User: The target is a recombinase.

Target sequence: MGRSIPVKIGQKEFASKQKARGYYMDQRPDVKAVGIISEGDYFEELKELFTLYCDSCPGWELNGHLIKHFTVQNEPRFTNGRWVSHPCYKVQLSNGELRPFSVEKAIDAIVKAAAADQQK

Starting minibinder sequence: MSDEEIFEKLFKKVEEKYKGLVRFWGKQHLRQYFKGIAMQKNSGKSNEQIIDELLEAVVKADPEFKKNKPKLYKEFRKALREFIKEFRAN

Modelled complex:
């Protein structure tokens, strides 16, 4: 069992990747019930997470497009031979794209990029 | 040519031919659907079964999709059919 390593996602600090993941993932039911998050503190927190993800992950670049809002919708993913529906964060971009993203992959990419920078 | 290389070649053709699908879902979202199709190359399922299972899942996630975007739904099925046919032929 490895030690918990603190992580920083923008202005927020978490005791571990698991704590960071839980913070965003546990809010999915509330976001889904509201429908669209386009302003306020949590919108800014999601925007910070997604912006850092885009900066940290090749192929996810924002390319100057603006983040308009976030939502949670069920999204089919192919897992173990079948399509399984999961509540999934999605971001509406100014170019019309509604892009699904994984909080876990976002956190992993941000942490990996931060570690690489420290090793320079 | 590896399956990954064939996938990239064929998915690029989908992007270029079916711009309406790319506009509606975005490139990365659409790619995830086609990746799930490609993963079933050796599954023993017919092409139509593979396609129907995805489209059923998409409709379950967005029940109004087929009704509100019937032309896009038909275009998506056509793109999936063309893709899996060529992918399995390689």
């Amino acid at each position: 069992m490895g030690r918990s390593i603190p992580v920083k996602i923008g202005q927020k600090e978490f005791a571990s990747k698991q704590k960071a993941r839980g913070y965003y993932m546990d809010q999915r039911p509330d976001v889904k019930a509201v429908g669209i998050i386009s302003e306020g503190d949590y919108f800014e927190e999601l925007k910070e997470l997604f912006t850092l993800y885009c900066d940290s992950c090749p192929g996810w670049e924002l390319n100057g497009h603006l983040i308009k809002h976030f939502t949670v919708q069920n999204e089919p993913r192919f897992t173990n031979g079948r399509w399984v529906s999961h509540p999934c964060y999605k971001v509406q971009l100014s170019n019309g794209e509604l892009r699904p993203f994984s909080v876990e992959k976002a956190i992993d990419a941000i942490v990996k990029a931060a570690a690489a920078d420290q090793q320079k | 040519m590896s399956d990954e290389e064939i996938f990239e070649k064929l998915f690029k053709k989908v992007e270029e031919k079916y711009k309406g699908l790319v506009r509606f879902w975005g490139k990365q979202h659409l790619r995830q659907y086609f990746k799930g199709i490609a993963m079933q190359k050796n599954s023993g399922k017919s092409n139509e079964q593979i396609i129907d299972e995805l489209l059923e899942a998409v409709v379950k996630a967005d029940p109004e999709f087929k009704k509100n975007k019937p032309k896009l739904y038909k275009e998506f099925r056509k793109a999936l059919r063309e893709f899996i046919k060529e992918f399995r032929a390689n």

Advisor: All structures and outcomes discussed here are model predictions, untested by experiment.

User: With the starting binder as the reference, what do H29N and A61I do in the first round?

Advisor: The pair ranks about the same, so neither is kept. Like histidine, binder N29 hydrogen-bonds to target E75, and it adds a bond to target R77. Binder I61 rests against target N74, E75 and P76, a stretch the alanine only grazes. These extra contacts bring no evident benefit.

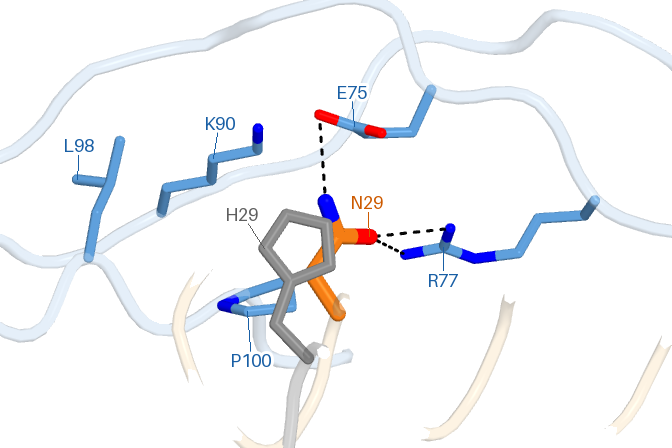
H29N is shown near target E75, R77 and P100, with the old side chain gray, the new one orange and target residues blue. These views use one predicted model apiece and draw its polar contacts as dashes; the description keeps to bonds found in a majority of the models.

User: What about E53D?

Advisor: The ranking is essentially unchanged, and the reference stays. Both acids only brush target W83, so shortening this side chain probably matters little.

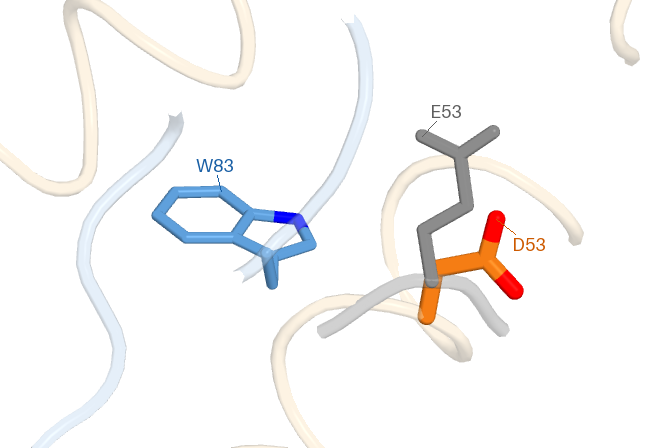
E53D is shown beside target W83.

User: How do W25F and H29R fare together?

Advisor: They rank better and give the new reference. On helix 3, binder R29 replaces histidine's hydrogen bond to target E75 with a salt bridge and still touches target P100, though it sits near the target's positive K90. Either ring at binder position 25 only skims target E97 and L98. The charge pairing is a plausible explanation, but neither mutation is tried alone.

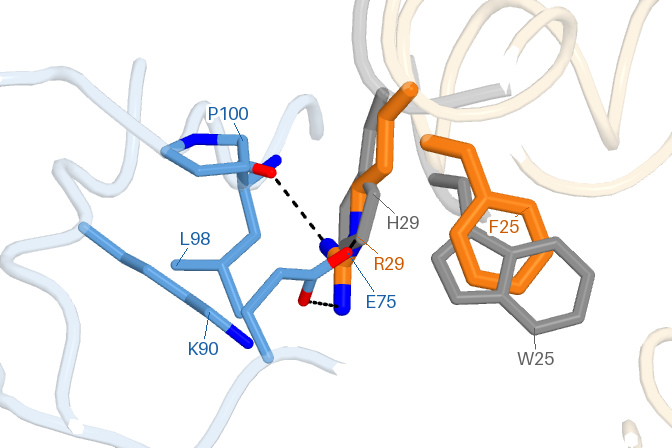
H29R and W25F are shown with target E75, K90, L98 and P100.

User: What happens with G36L?

Advisor: It ranks about level with the reference and is dropped. The glycine scarcely reaches target F78 and W83, whereas leucine lies against target P76, R77 and W83. Other contacts form nearby, while binder R29 loses its packing against target E75, so gains and losses may cancel.

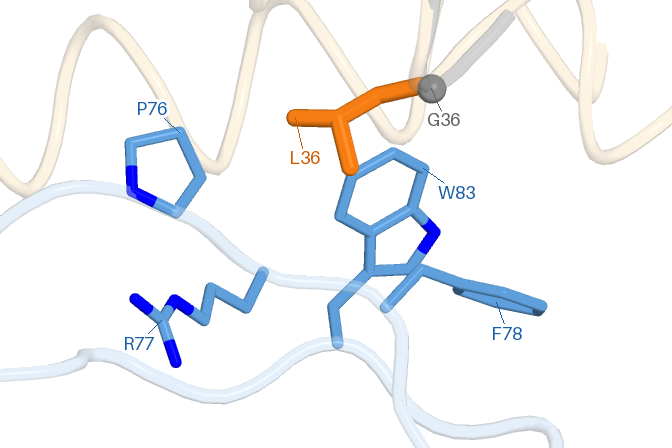
G36L is shown with target P76, R77, F78 and W83, the old binder laid onto the new pose.

User: And Y33F with L54Y?

Advisor: This pair ranks far worse. In the reference, binder Y33 hydrogen-bonds to target E75, and binder L54 leans on target W83. The variant cannot be placed reliably on the target, so its contacts are unknown. Removing the hydroxyl at 33 or crowding position 54 could each be responsible.

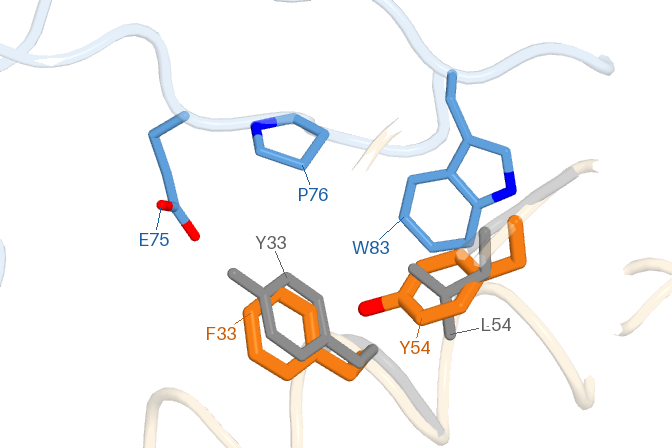
Y33F and L54Y are laid onto the earlier design's pose, near target E75, P76 and W83.

User: What do L54V and A57S do?

Advisor: They are expected to make little difference and are not kept. On helix 4, valine preserves leucine's contact with target W83, and serine preserves alanine's with target P76 and W83. Compact side chains seem to be tolerated here.

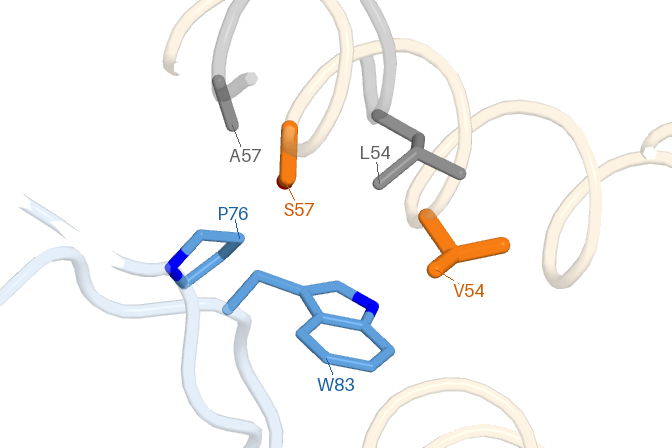
L54V and A57S are shown against target P76 and W83.

User: How does Q40D compare?

Advisor: It is expected to help, and it joins the reference. Aspartate sits against target F78 just as glutamine does, and binder R29 loses its packing on target E75, so the contacts do not explain the gain. A negative charge might suit a target segment that includes R77, but no new salt bridge appears.

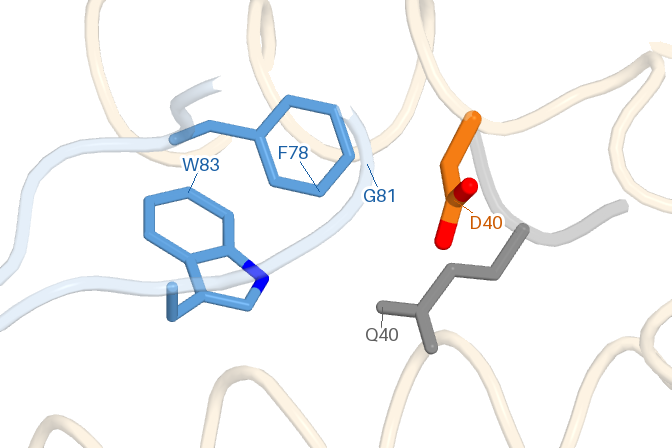
Q40D is shown near target F78, G81 and W83.

User: What comes of A57R with A61I?

Advisor: The design ranks far worse and has no dependable bound arrangement. Binder A57 normally nestles against target P76 and W83, where a long, charged arginine may not fit. Binder A61 only grazes target N74 and P76, and A61I is tolerated in round one. That points toward A57R, although the accompanying mutations differ.

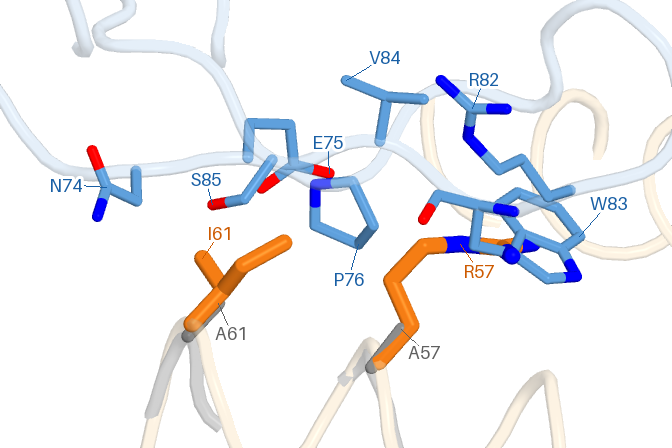
A57R and A61I are laid onto the earlier design's pose, near target N74, P76 and W83.

User: What about Q28N and Q32R?

Advisor: Together they rank better, and both are carried forward. Binder Q32 hardly reaches target W83, but R32 forms a second salt bridge to target E75 and lies along target R77 despite their like charges. The shorter N28 gives up most of glutamine's contact with target W60. Elsewhere, binder F24 gains a backbone hydrogen bond with target L98, and binder A61 and D62 meet target N74 and Q73, respectively. The added bridge may drive the gain, though this round cannot separate the mutations.

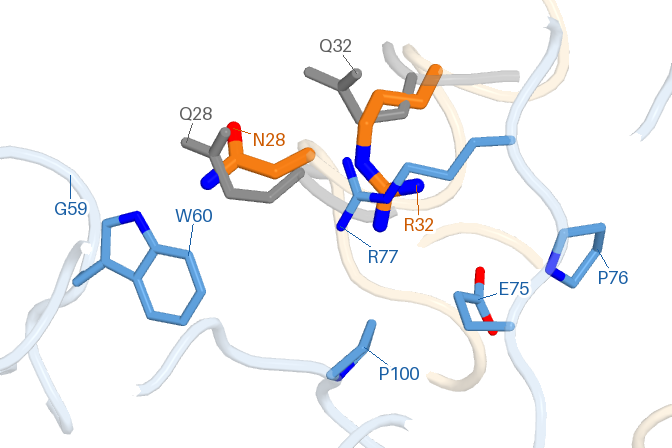
Q28N and Q32R are shown with target G59, W60, E75 and R77.

User: Where does N28A land?

Advisor: It ranks worse. Asparagine lightly touches target G59 and W60, while alanine makes no lasting contact with the target. That light touch or the polar amide may matter, but the contacts offer only a thin explanation.

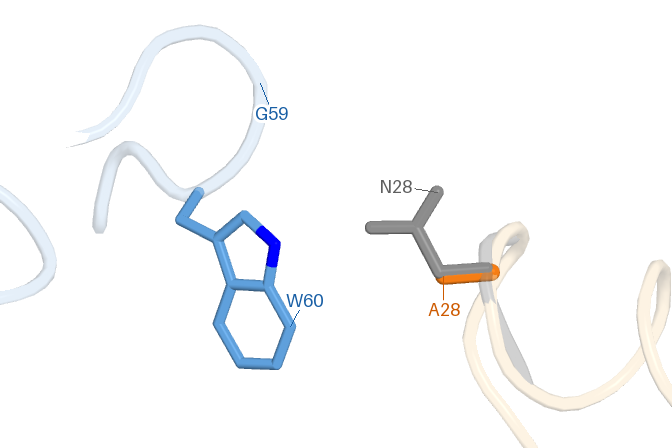
N28A is shown near target G59 and W60.

User: And D62Y?

Advisor: This mutation is expected to hurt. Binder D62, in a loop, rests on target Q73, whereas tyrosine hydrogen-bonds to target E75 and K90. Meanwhile the backbone bond to target L98 disappears, as does the packing of binder Y33 and A61 on target E75 and N74. The new bonds seem to come at the expense of the existing fit.

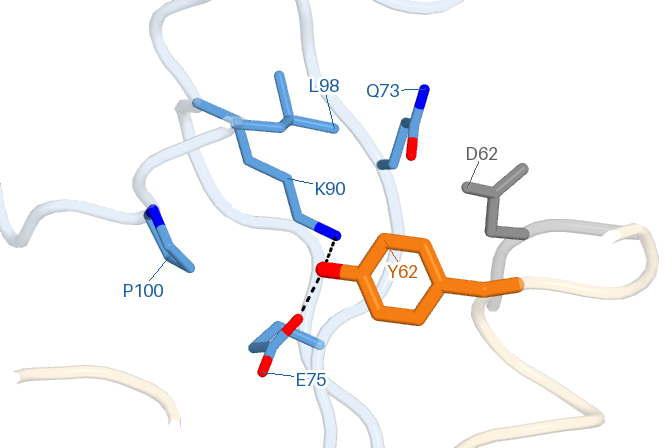
D62Y is shown with target Q73, E75 and K90.

User: What does R29F do?

Advisor: It ranks far worse. Phenylalanine touches target E75 and C88, but cannot reproduce arginine's salt bridge to E75 or its hydrogen bond to the target's L98 backbone. Binder R32 also loses its bridge, and binder F24 its backbone bond. This suggests that R29 holds neighboring interactions in place.

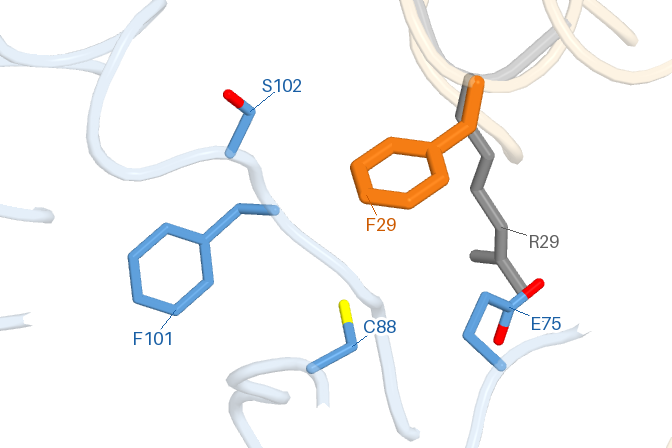
R29F is shown with target E75 and C88, the old binder laid onto the new pose.

User: How about R32Y?

Advisor: The variant ranks worse. Tyrosine stays against target R77, adds contact with target W83 and hydrogen-bonds to the target's F78 backbone. However, the salt bridge from this position to target E75 goes, along with binder F24's backbone bond. Charge appears more useful here than aromatic packing.

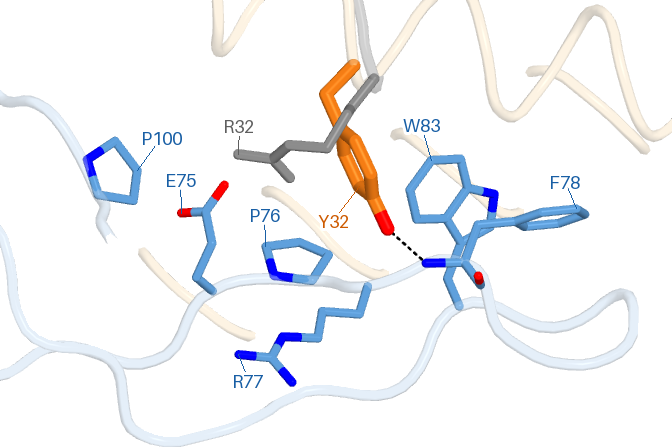
R32Y is shown with target E75, R77, F78 and W83.

User: What is the effect of G36V with F65Y?

Advisor: They are expected to hurt. Valine presses on target F78 and W83, which glycine hardly reaches, but binder M39 loses target F78, and binder Y33 and D62 lose packing too. Neither ring at binder loop position 65 steadily contacts the target. The branched valine may shift helix 3, though an effect of F65Y on the binder's fold cannot be excluded.

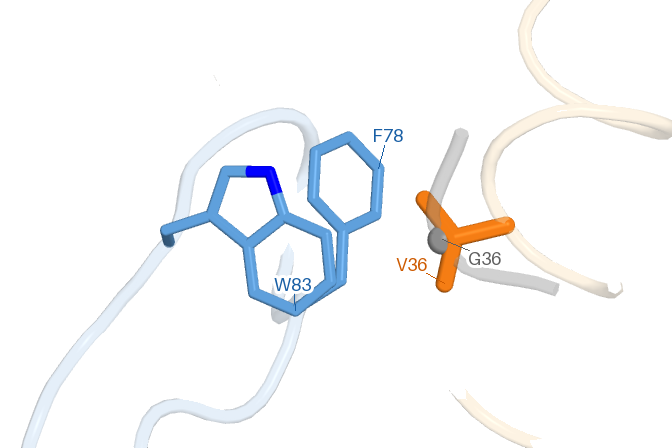
G36V is shown beside target F78 and W83.

User: And E53Q with L54W?

Advisor: These rank far worse, with no reliable placement on the target. In the reference, binder E53 skims target W83 and binder L54 sits against it. Tryptophan may be too bulky, which would fit the earlier results with tyrosine and valine at 54, but each of those substitutions also comes with a second mutation.

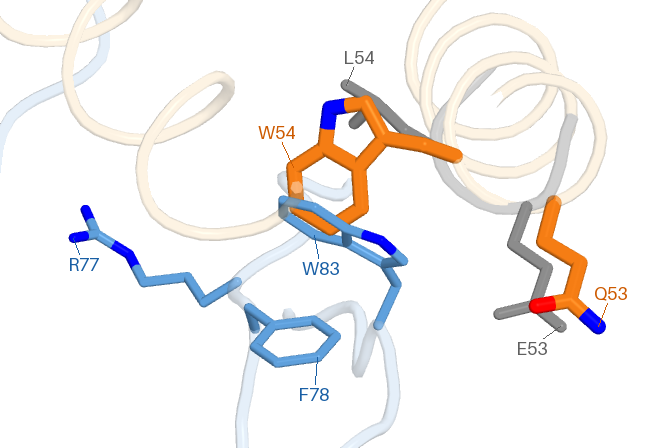
E53Q and L54W are laid onto the earlier design's pose, near target R77, F78 and W83.

User: How do F24Y and N28L fare?

Advisor: They are expected to hurt a great deal. Binder Y24 has no steady target contact, losing the backbone bond with target L98. Leucine at 28 lies against target W60 and R99, a fuller contact than asparagine makes, yet binder R32 loses its bridge to target E75. Either mutation could be pulling the interface out of alignment.

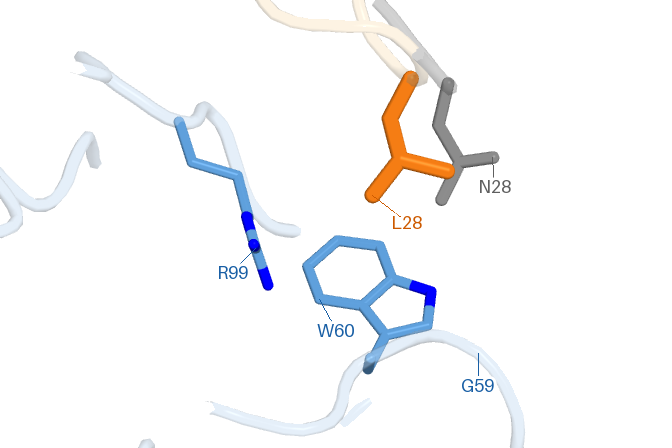
N28L is shown with target G59, W60 and R99.

User: What does D40K do?

Advisor: It ranks worse. Lysine retains the contact with target F78 and adds a hydrogen bond to the target's G81 backbone, while binder Y33 loses its packing on target E75. With aspartate outranking both glutamine and lysine, this position seems to prefer a short or negative side chain.

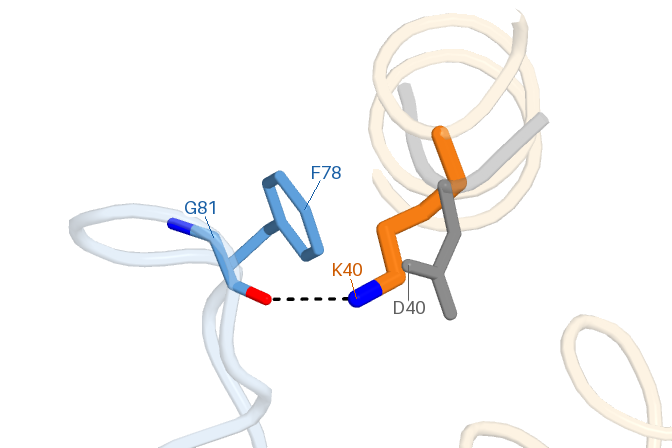
D40K is shown near target F78 and G81.

User: Which design is best overall?

Advisor: The reference carrying W25F, Q28N, H29R, Q32R and Q40D. It ranks far better than the start, and its interface is predicted with confidence.

Final sequence: MSDEEIFEKLFKKVEEKYKGLVRFFGKNRLRRYFKGIAMDKNSGKSNEQIIDELLEAVVKADPEFKKNKPKLYKEFRKALREFIKEFRAN

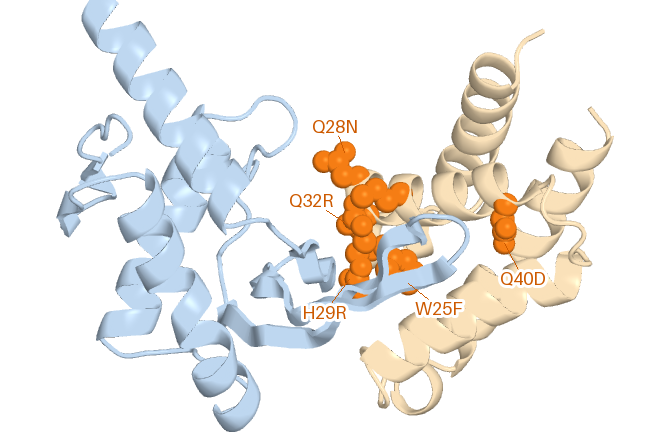
The final complex is shown with the target pale blue, the binder pale orange and side chains that differ from the start as orange spheres.

User: What does this target want from a binder?

Advisor: The predictions favor surrounding target E75 with binder arginines at 29 and 32 and a hydrogen-bonding tyrosine at 33. Beside that polar cluster, target P76, F78 and W83 are covered by modest side chains, the binder's M39, L54 and A57. At the edges, the favored binder has aspartate at 40 and 62, asparagine at 28, and a backbone bond from its F24 to target L98.

The predictions disfavor aromatic replacements at binder positions 29, 32 and 62, alanine at 28 and lysine at 40. Less certainly, since they appear only in paired mutations, large rings at 54 and arginine at 57 are best avoided. Extra contacts alone are not expected to help, especially when they cost a salt bridge to target E75 or the backbone bond to target L98.